Designing a minibinder against ADP-ribosylation factor

The site on ADP-ribosylation factor posed a mixed chemical problem. An exposed strand edge offered backbone hydrogen bonds, while aromatic and aliphatic side chains lay beside it, bordered by charged residues. A binder had to replace the water on both kinds of surface at once. All structures and binding outcomes here came from computer models of the complex, and none was measured.

Target sequence: MGLTISSLFSRLFGKKQMRILMVGLDAAGKTTILYKLKLGEIVTTIPTIGFNVETVEYKNICFTVWDVGGQDKIRPLWRHYFQNTQGLIFVVDSNDRERIQEGADELQKMLQEDELQDAVLLLFANKQDLPNAMAISEMTDKLGLQSLRNRTWYVQATCATQGTGLYEGLDWLSNELSKR

Starting binder, 64 residues: RRPIMTHEQWQLNDDGSLTITVRFIDADTGEVVDEFEITPPEDDYERYFEIYMEKKREKLAKVQ

Folding the sequences together gives this model.
């Protein structure tokens, strides 16, 4: 089974315009996931105050990726990308106990955005192959997922470098979005 | 029909102005196939974003 936008999201073709956001802290593994989806990889400079966004459009699907965290001055600019968002993928380094609370805070901020209230949530618990990675149940607890109301969500263990779990998580998301 | 990735860099400059640098990249090769820069007026961000998005769509269609 191929890991391309065409193979994963073909059930959504012909529907209304859909944006799928993939976000998370730097170093969580988003670049590796983009590579596995055959979306390329760009090395670029990070502005002093600003952010970088990668977008791939295929048919009615708009897949958009950026790093969250760090720069409160730029958050109002993110709202430009929230329009028509049906799926939110949040990538977390499951082995990074030092930053898990920062990740949880960023996730909560994203979920409070008005434009994202109808989006389903896919949580990639990345780097699960590492021996000291947090268990999925621990991740679920620390990210506050059990307290979410009126939100469809799912946690998928992944190892982006090996591609493990990516199909299963994205297939779940595609299926949930197909119901709309 | 070529798979194009759009890279947008948003920079808030020291003087309060905003610079958006847009690169269209061939997703198969990683090469930049077009690039342009826009500095929207600070006072009218929302209207400028609509015009910017239209310009981005037009340029993307030309490289695909």
């Amino acid at each position: 089974m191929g890991l391309t936008i065409s193979s994963l999201f073909s059930r959504l073709f012909g529907k209304k315009q859909m944006r799928i956001l993939m976000v998370g802290l730097d170093a969580a593994g988003k670049t590796t996931i983009l590579y596995k989806l055959k979306l390329g990889e760009i090395v670029t400079t990070i502005p002093t105050i600003g952010f970088n966004v990668e977008t791939v459009e295929y048919k009615n699907i708009c897949f958009t990726v950026w790093d969250v965290g760090g720069q409160d001055k730029i958050r109002p600019l993110w709202r430009h990308y929230f329009q028509n968002t049906q799926g939110l993928i949040f990538v977390v380094d499951s082995n990074d106990r030092e930053r898990i609370q920062e990740g949880a805070d960023e996730l909560q901020k994203m979920l409070q955005e008005d434009e994202l209230q109808d989006a389903v949530l896919l949580l990639f618990a990345n780097k699960q192959d590492l021996p000291n990675a947090m268990a999925i149940s621990e991740m679920t607890d620390k990210l506050g997922l059990q307290s979410l109301r009126n939100r469809t969500w799912y946690v998928q263990a992944t190892c982006a470098t090996q591609g493990t779990g990516l199909y299963e998580g994205l297939d779940w998301l595609s299926n949930e979005l197909s119901k709309r | 029909r070529r798979p194009i990735m759009t890279h947008e860099q948003w920079q808030l400059n020291d003087d309060g102005s905003l610079t958006i640098t847009v690169r269209f990249i061939d997703a198969d090769t990683g090469e930049v196939v077009d690039e342009f820069e826009i500095t929207p007026p600070e006072d009218d961000y929302e209207r400028y974003f609509e015009i910017y998005m239209e310009k981005k769509r037009e340029k993307l269609a030309k490289v695909q």

The binder's first strand ran along the target's edge, with Thr6, Glu8, Trp10 and Leu12 pairing with the backbone of target Thr55, Val53, Phe51 and Ile49, respectively. Its helix leaned on target Leu77 and His80. Each mutant was made from, and compared with, the best binder so far, called the baseline.

The first mutant combined L18K in the second strand with M53G in the helix, where Leu18 had touched target Leu77 and Met53 target His80. The modelled interface deteriorated sharply, and the binder could not be placed reliably. A charge in a greasy contact and a glycine in a helix were both plausible causes.

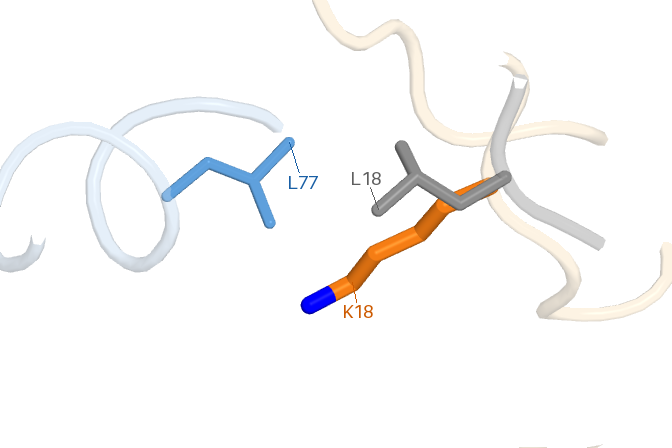
L18K is laid onto the earlier pose near target Leu77, with the old side chain gray, the new one orange and the target blue. Only one of the repeated predictions is pictured each time, with dashes for its possible hydrogen bonds; the text goes by what most predictions agree on, which may be fewer bonds.

L18E and Y45F changed a strand residue and a helix residue that both rested against target Leu77. The modelled interface deteriorated. Both replacements still reached Leu77, and Phe45 added target His80, but the first strand lost contacts. The cost of holding a carboxylate against a leucine may have contributed.

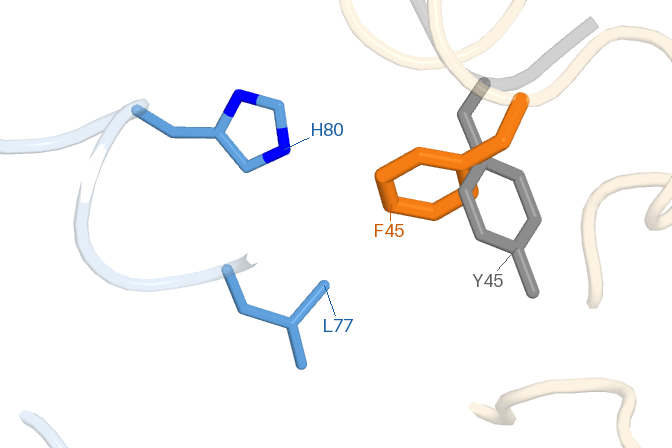
Y45F is shown with target Leu77 and His80.

W10F altered a first-strand tryptophan that lay against target Phe51, Leu77 and Tyr81 and hydrogen bonded to that tyrosine. This improved the modelled interface, and the mutant became the baseline. Phe10 gave up the side-chain hydrogen bond but kept those neighbours and added target Val53, while binder Gln11 gained a bond to the backbone of target Ile49. The smaller, wholly nonpolar ring probably fitted this hydrophobic patch better.

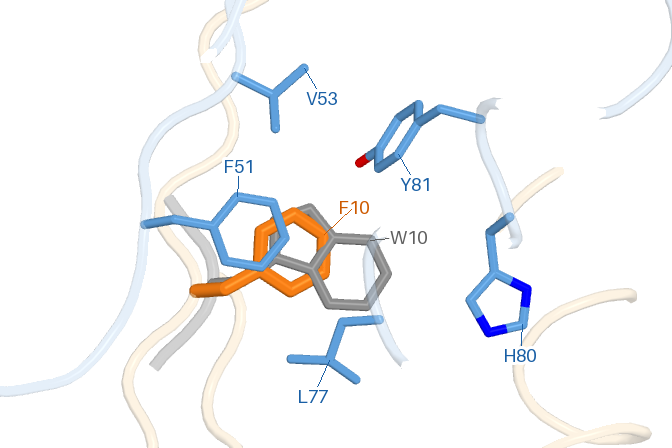
W10F is shown among target Phe51, Val53, Leu77, His80 and Tyr81.

M5Q and E8H were both in the first strand. Met5 had touched target Glu54 and Val56, and the Glu8 side chain had hydrogen bonded to target Tyr81. A large deterioration of the modelled interface followed. Gln5 bonded to target Glu54 and His8 kept the bond to Tyr81, although binder Gln11 lost its bond to target Ile49. These contacts did not explain so large a drop.

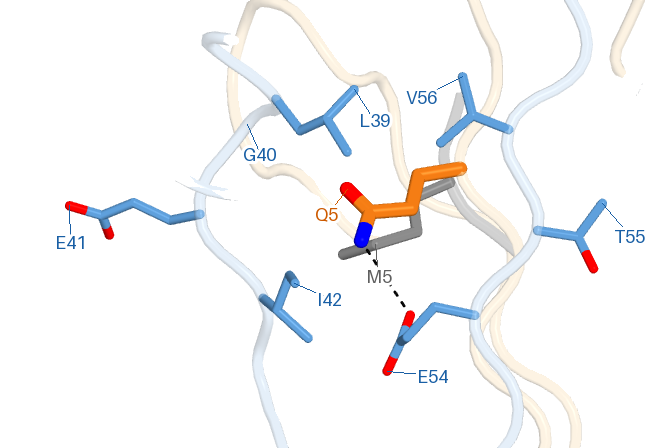
M5Q is shown with nearby target residues, including Leu39, Ile42, Glu54 and Val56.

E8M and F10I replaced the glutamate bonded to target Tyr81 and the ring seated in the hydrophobic patch. The modelled interface deteriorated, and the binder shifted. Both positions kept their backbone pairing but lost Tyr81, and Ile10 touched only target Phe51 and Ile74. Backbone pairing apparently could not make up for the lost side-chain contacts.

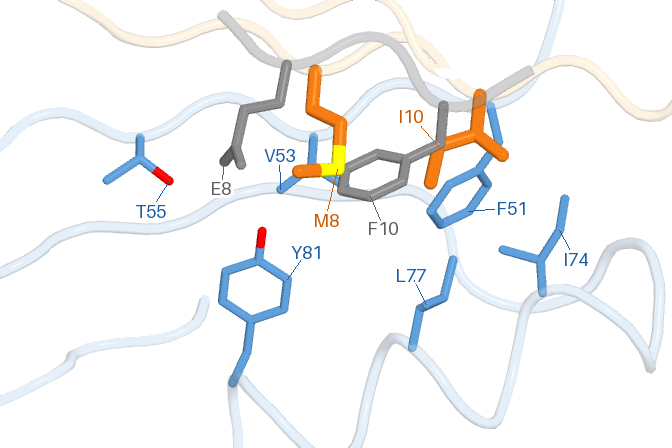
E8M and F10I are shown with target residues including Phe51, Val53, Ile74, Leu77 and Tyr81.

I4L and Q11H lay toward opposite ends of the first strand. Ile4 had only grazed target Thr55 to Glu57, whereas Gln11 bonded to the backbone of target Ile49. Here the modelled interface deteriorated. Leu4 stayed peripheral, His11 lost the bond, and binder Leu12 also let go of Ile49. New backbone bonds to that target loop from binder Gln9 seemingly did not compensate.

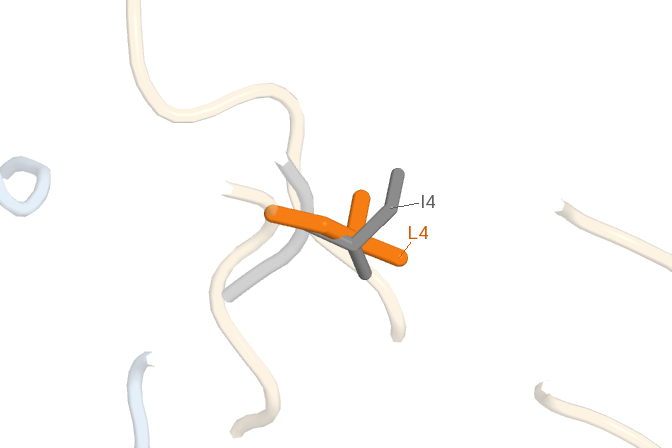
I4L is shown alone, with no target residue close enough to draw.

E8D shortened the side chain that reached target Tyr81, and E46R reversed a helix charge that had skimmed target His80. The modelled interface deteriorated severely, leaving no dependable placement. Aspartate may have been too short, or Arg46 may have been repelled by target Arg79, but the two effects could not be separated.

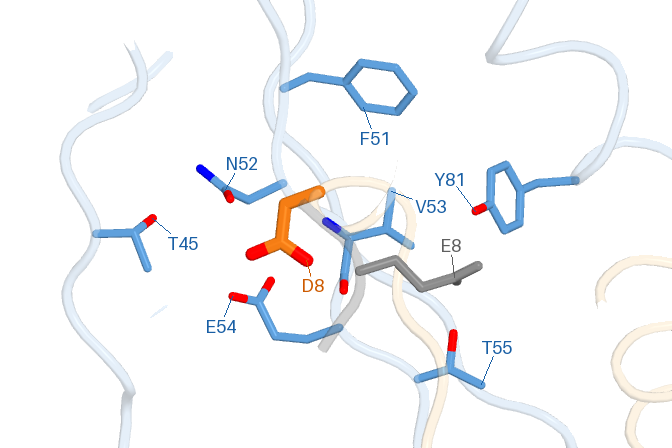
E8D is laid onto the earlier pose near target residues including Val53, Thr55 and Tyr81.

E8H was next paired with Q9N. Glu8 had held target Val53 and Tyr81, while Gln9 lay loosely near target Thr45, Pro47, Phe51 and Asn52. The result was a deterioration of the modelled interface. The strand slipped by two residues, so that His8 paired with target Thr55 and binder Thr6 with target Glu57, while Asn9 bonded to target Glu54. The new register probably matched the surface less well.

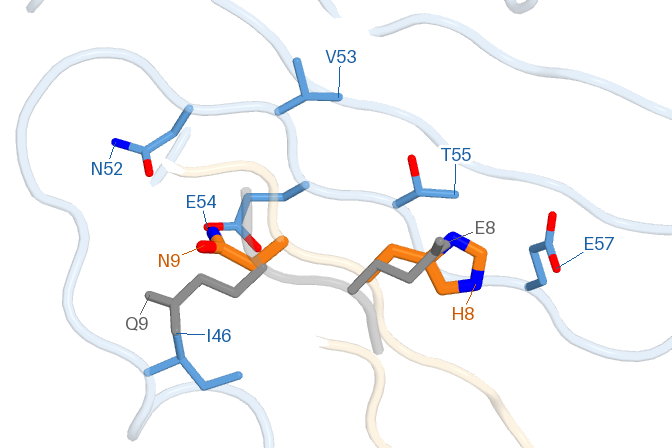
E8H and Q9N are shown near target Val53, Glu54 and Thr55, with the old binder laid onto the new pose.

F10W came with L60M in the helix. Phe10 had contacted target Phe51, Val53, Leu77 and Tyr81, and Leu60 had brushed target Glu57. The modelled interface deteriorated. Trp10 regained its bond to Tyr81 and reached target His80 but lost Val53, and Met60 made no lasting contact. This agreed with the earlier preference for phenylalanine, although L60M could have contributed.

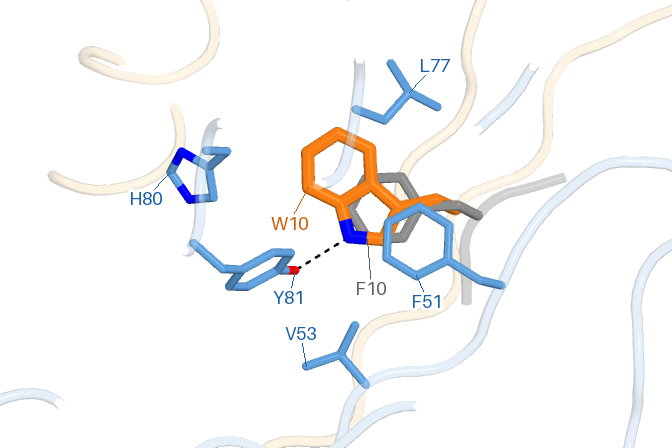
F10W is shown among target Phe51, Val53, Leu77, His80 and Tyr81.

L12I and A27L changed a strand leucine touching target Ile49 and Lys73 and a loop alanine with no consistent partner. The modelled interface improved, and both edits entered the baseline. Ile12 kept its hold on Ile49 but left Lys73, while Leu27 reached target Leu39 and Val56. The added hydrophobic burial was the likelier explanation, though neither edit was tested alone.

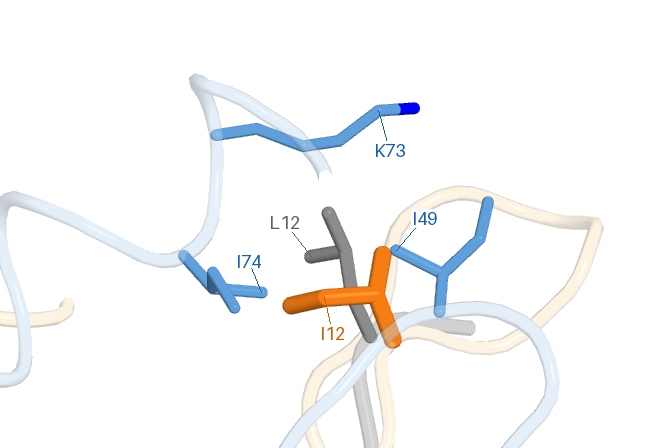
L12I is shown with target Ile49, Lys73 and Ile74.

T6I replaced a strand threonine that paired through its backbone with target Thr55. The modelled interface was essentially unchanged, so the baseline stayed. Ile6 kept the pairing, as might be expected of another beta-branched residue. Binder Pro3 and Ile4 gained target Tyr58 and Glu57, but binder Gln9 and Ile12 lost hydrogen bonds, suggesting a trade between the strand's ends.

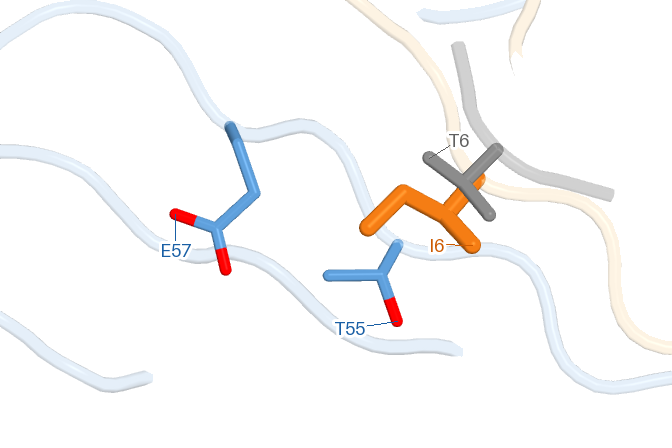
T6I is shown beside target Thr55 and Glu57.

E46T replaced a helix glutamate that, in this baseline, formed a salt bridge with target Arg79. The modelled interface held about level, and the edit was not kept. Thr46 had no regular partner, and contacts along the first strand rearranged. The bridge was perhaps worth little, as is common for exposed ion pairs.

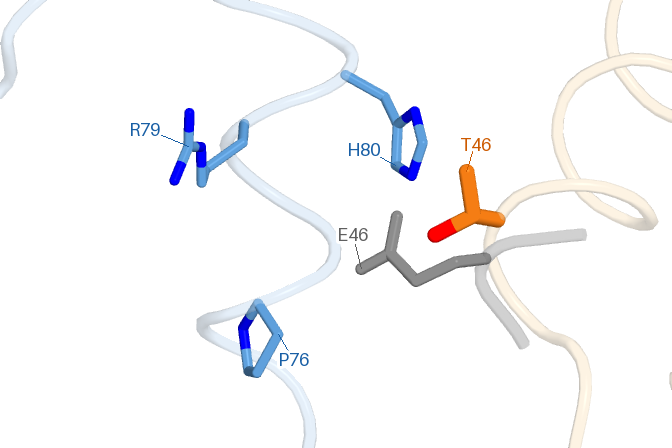
E46T is shown with target Pro76, Arg79 and His80.

M5W and L60E changed the methionine lying against target Ile42, Glu54 and Val56 and the leucine at the fringe of target Glu57. With this pair the modelled interface deteriorated. Trp5 reached target Leu39 and Gly40 and bonded to Glu54, but binder Leu27 lost Val56, and Glu60 sat close to the like charge of Glu57. Crowding, repulsion or both could have been responsible.

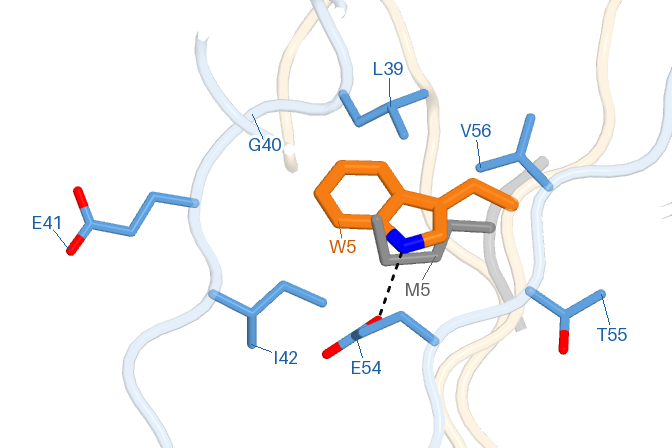
M5W is shown with target residues including Leu39, Gly40, Glu54 and Val56.

L27Y and F49L altered the loop contact with target Leu39 and Val56 and a helix contact with target His80. The modelled interface deteriorated and the pose moved. Tyr27 retained its neighbours and added target Lys38, whereas Leu49 no longer engaged the target consistently. Losing the ring may have loosened the helix's hold, though the bulkier tyrosine could also have displaced the binder.

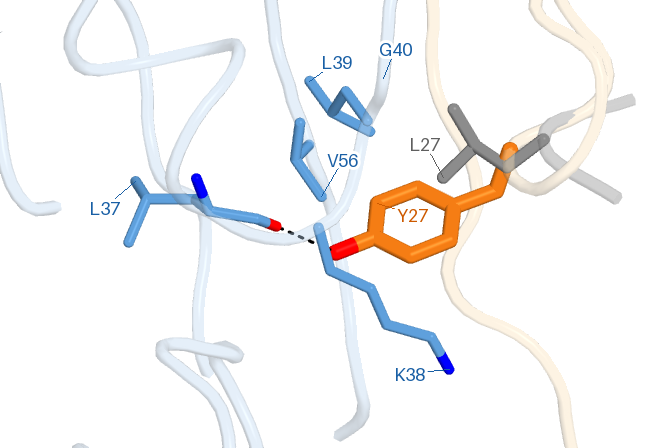
L27Y is shown with target residues including Lys38, Leu39 and Val56.

T6I was then combined with K56R. Thr6 had paired with target Thr55, and Lys56 in the helix had scarcely reached target Tyr81. The modelled interface improved, and both edits were kept. Arg56 hydrogen bonded to Thr55, and the gains at binder Pro3 and Ile4 reappeared, although binder Gln9 lost target Asn52 and binder Phe10 lost Tyr81. Since T6I alone had been neutral, the arginine seemed to make the difference, by itself or with Ile6, perhaps through its longer reach.

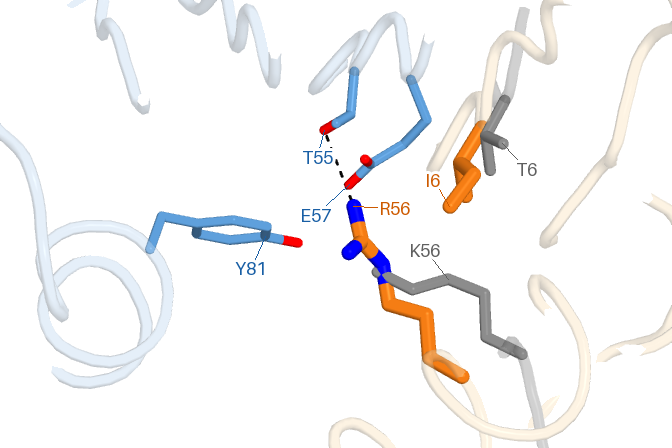
T6I and K56R are shown with target Thr55, Glu57 and Tyr81.

That mutant was the best overall. It carried T6I, W10F, L12I, A27L and K56R, and its modelled interface was confidently predicted and greatly improved over the start.

Final binder: RRPIMIHEQFQINDDGSLTITVRFIDLDTGEVVDEFEITPPEDDYERYFEIYMEKRREKLAKVQ

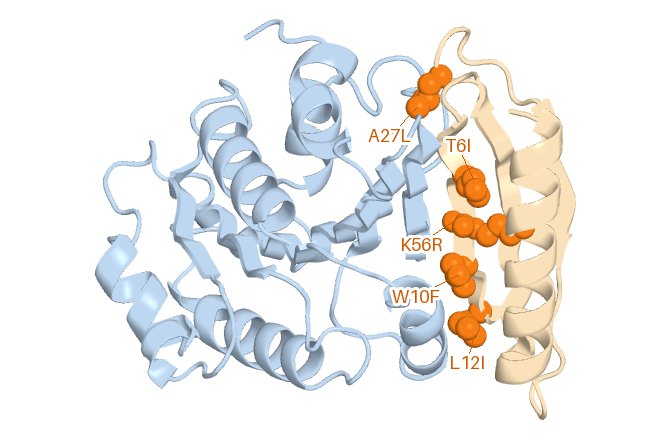
The whole final complex is shown with the target pale blue, the binder pale orange and the side chains that differ from the start as orange spheres.

The predictions favored a binder strand held in register, with positions 4, 6, 8 and 10 paired to target Glu57, Thr55, Val53 and Phe51. The clearest side-chain preference was phenylalanine at 10, set among target Phe51, Val53, Ile74 and Leu77. Evidence from paired edits also supported glutamate at 8 for target Tyr81, methionine at 5, leucine at 27 for target Val56, and arginine at 56 for target Thr55. Binder Phe49 and Met53 gave nonpolar cover to target His80 and Tyr81, while positions 6 and 46 tolerated isoleucine and threonine, respectively. The models disfavored mutants that replaced Glu8 or Met5, put a charge at 18, shrank the side chains at 49 or 53, or set an acid beside target Glu57, although each of those changes came with a second edit.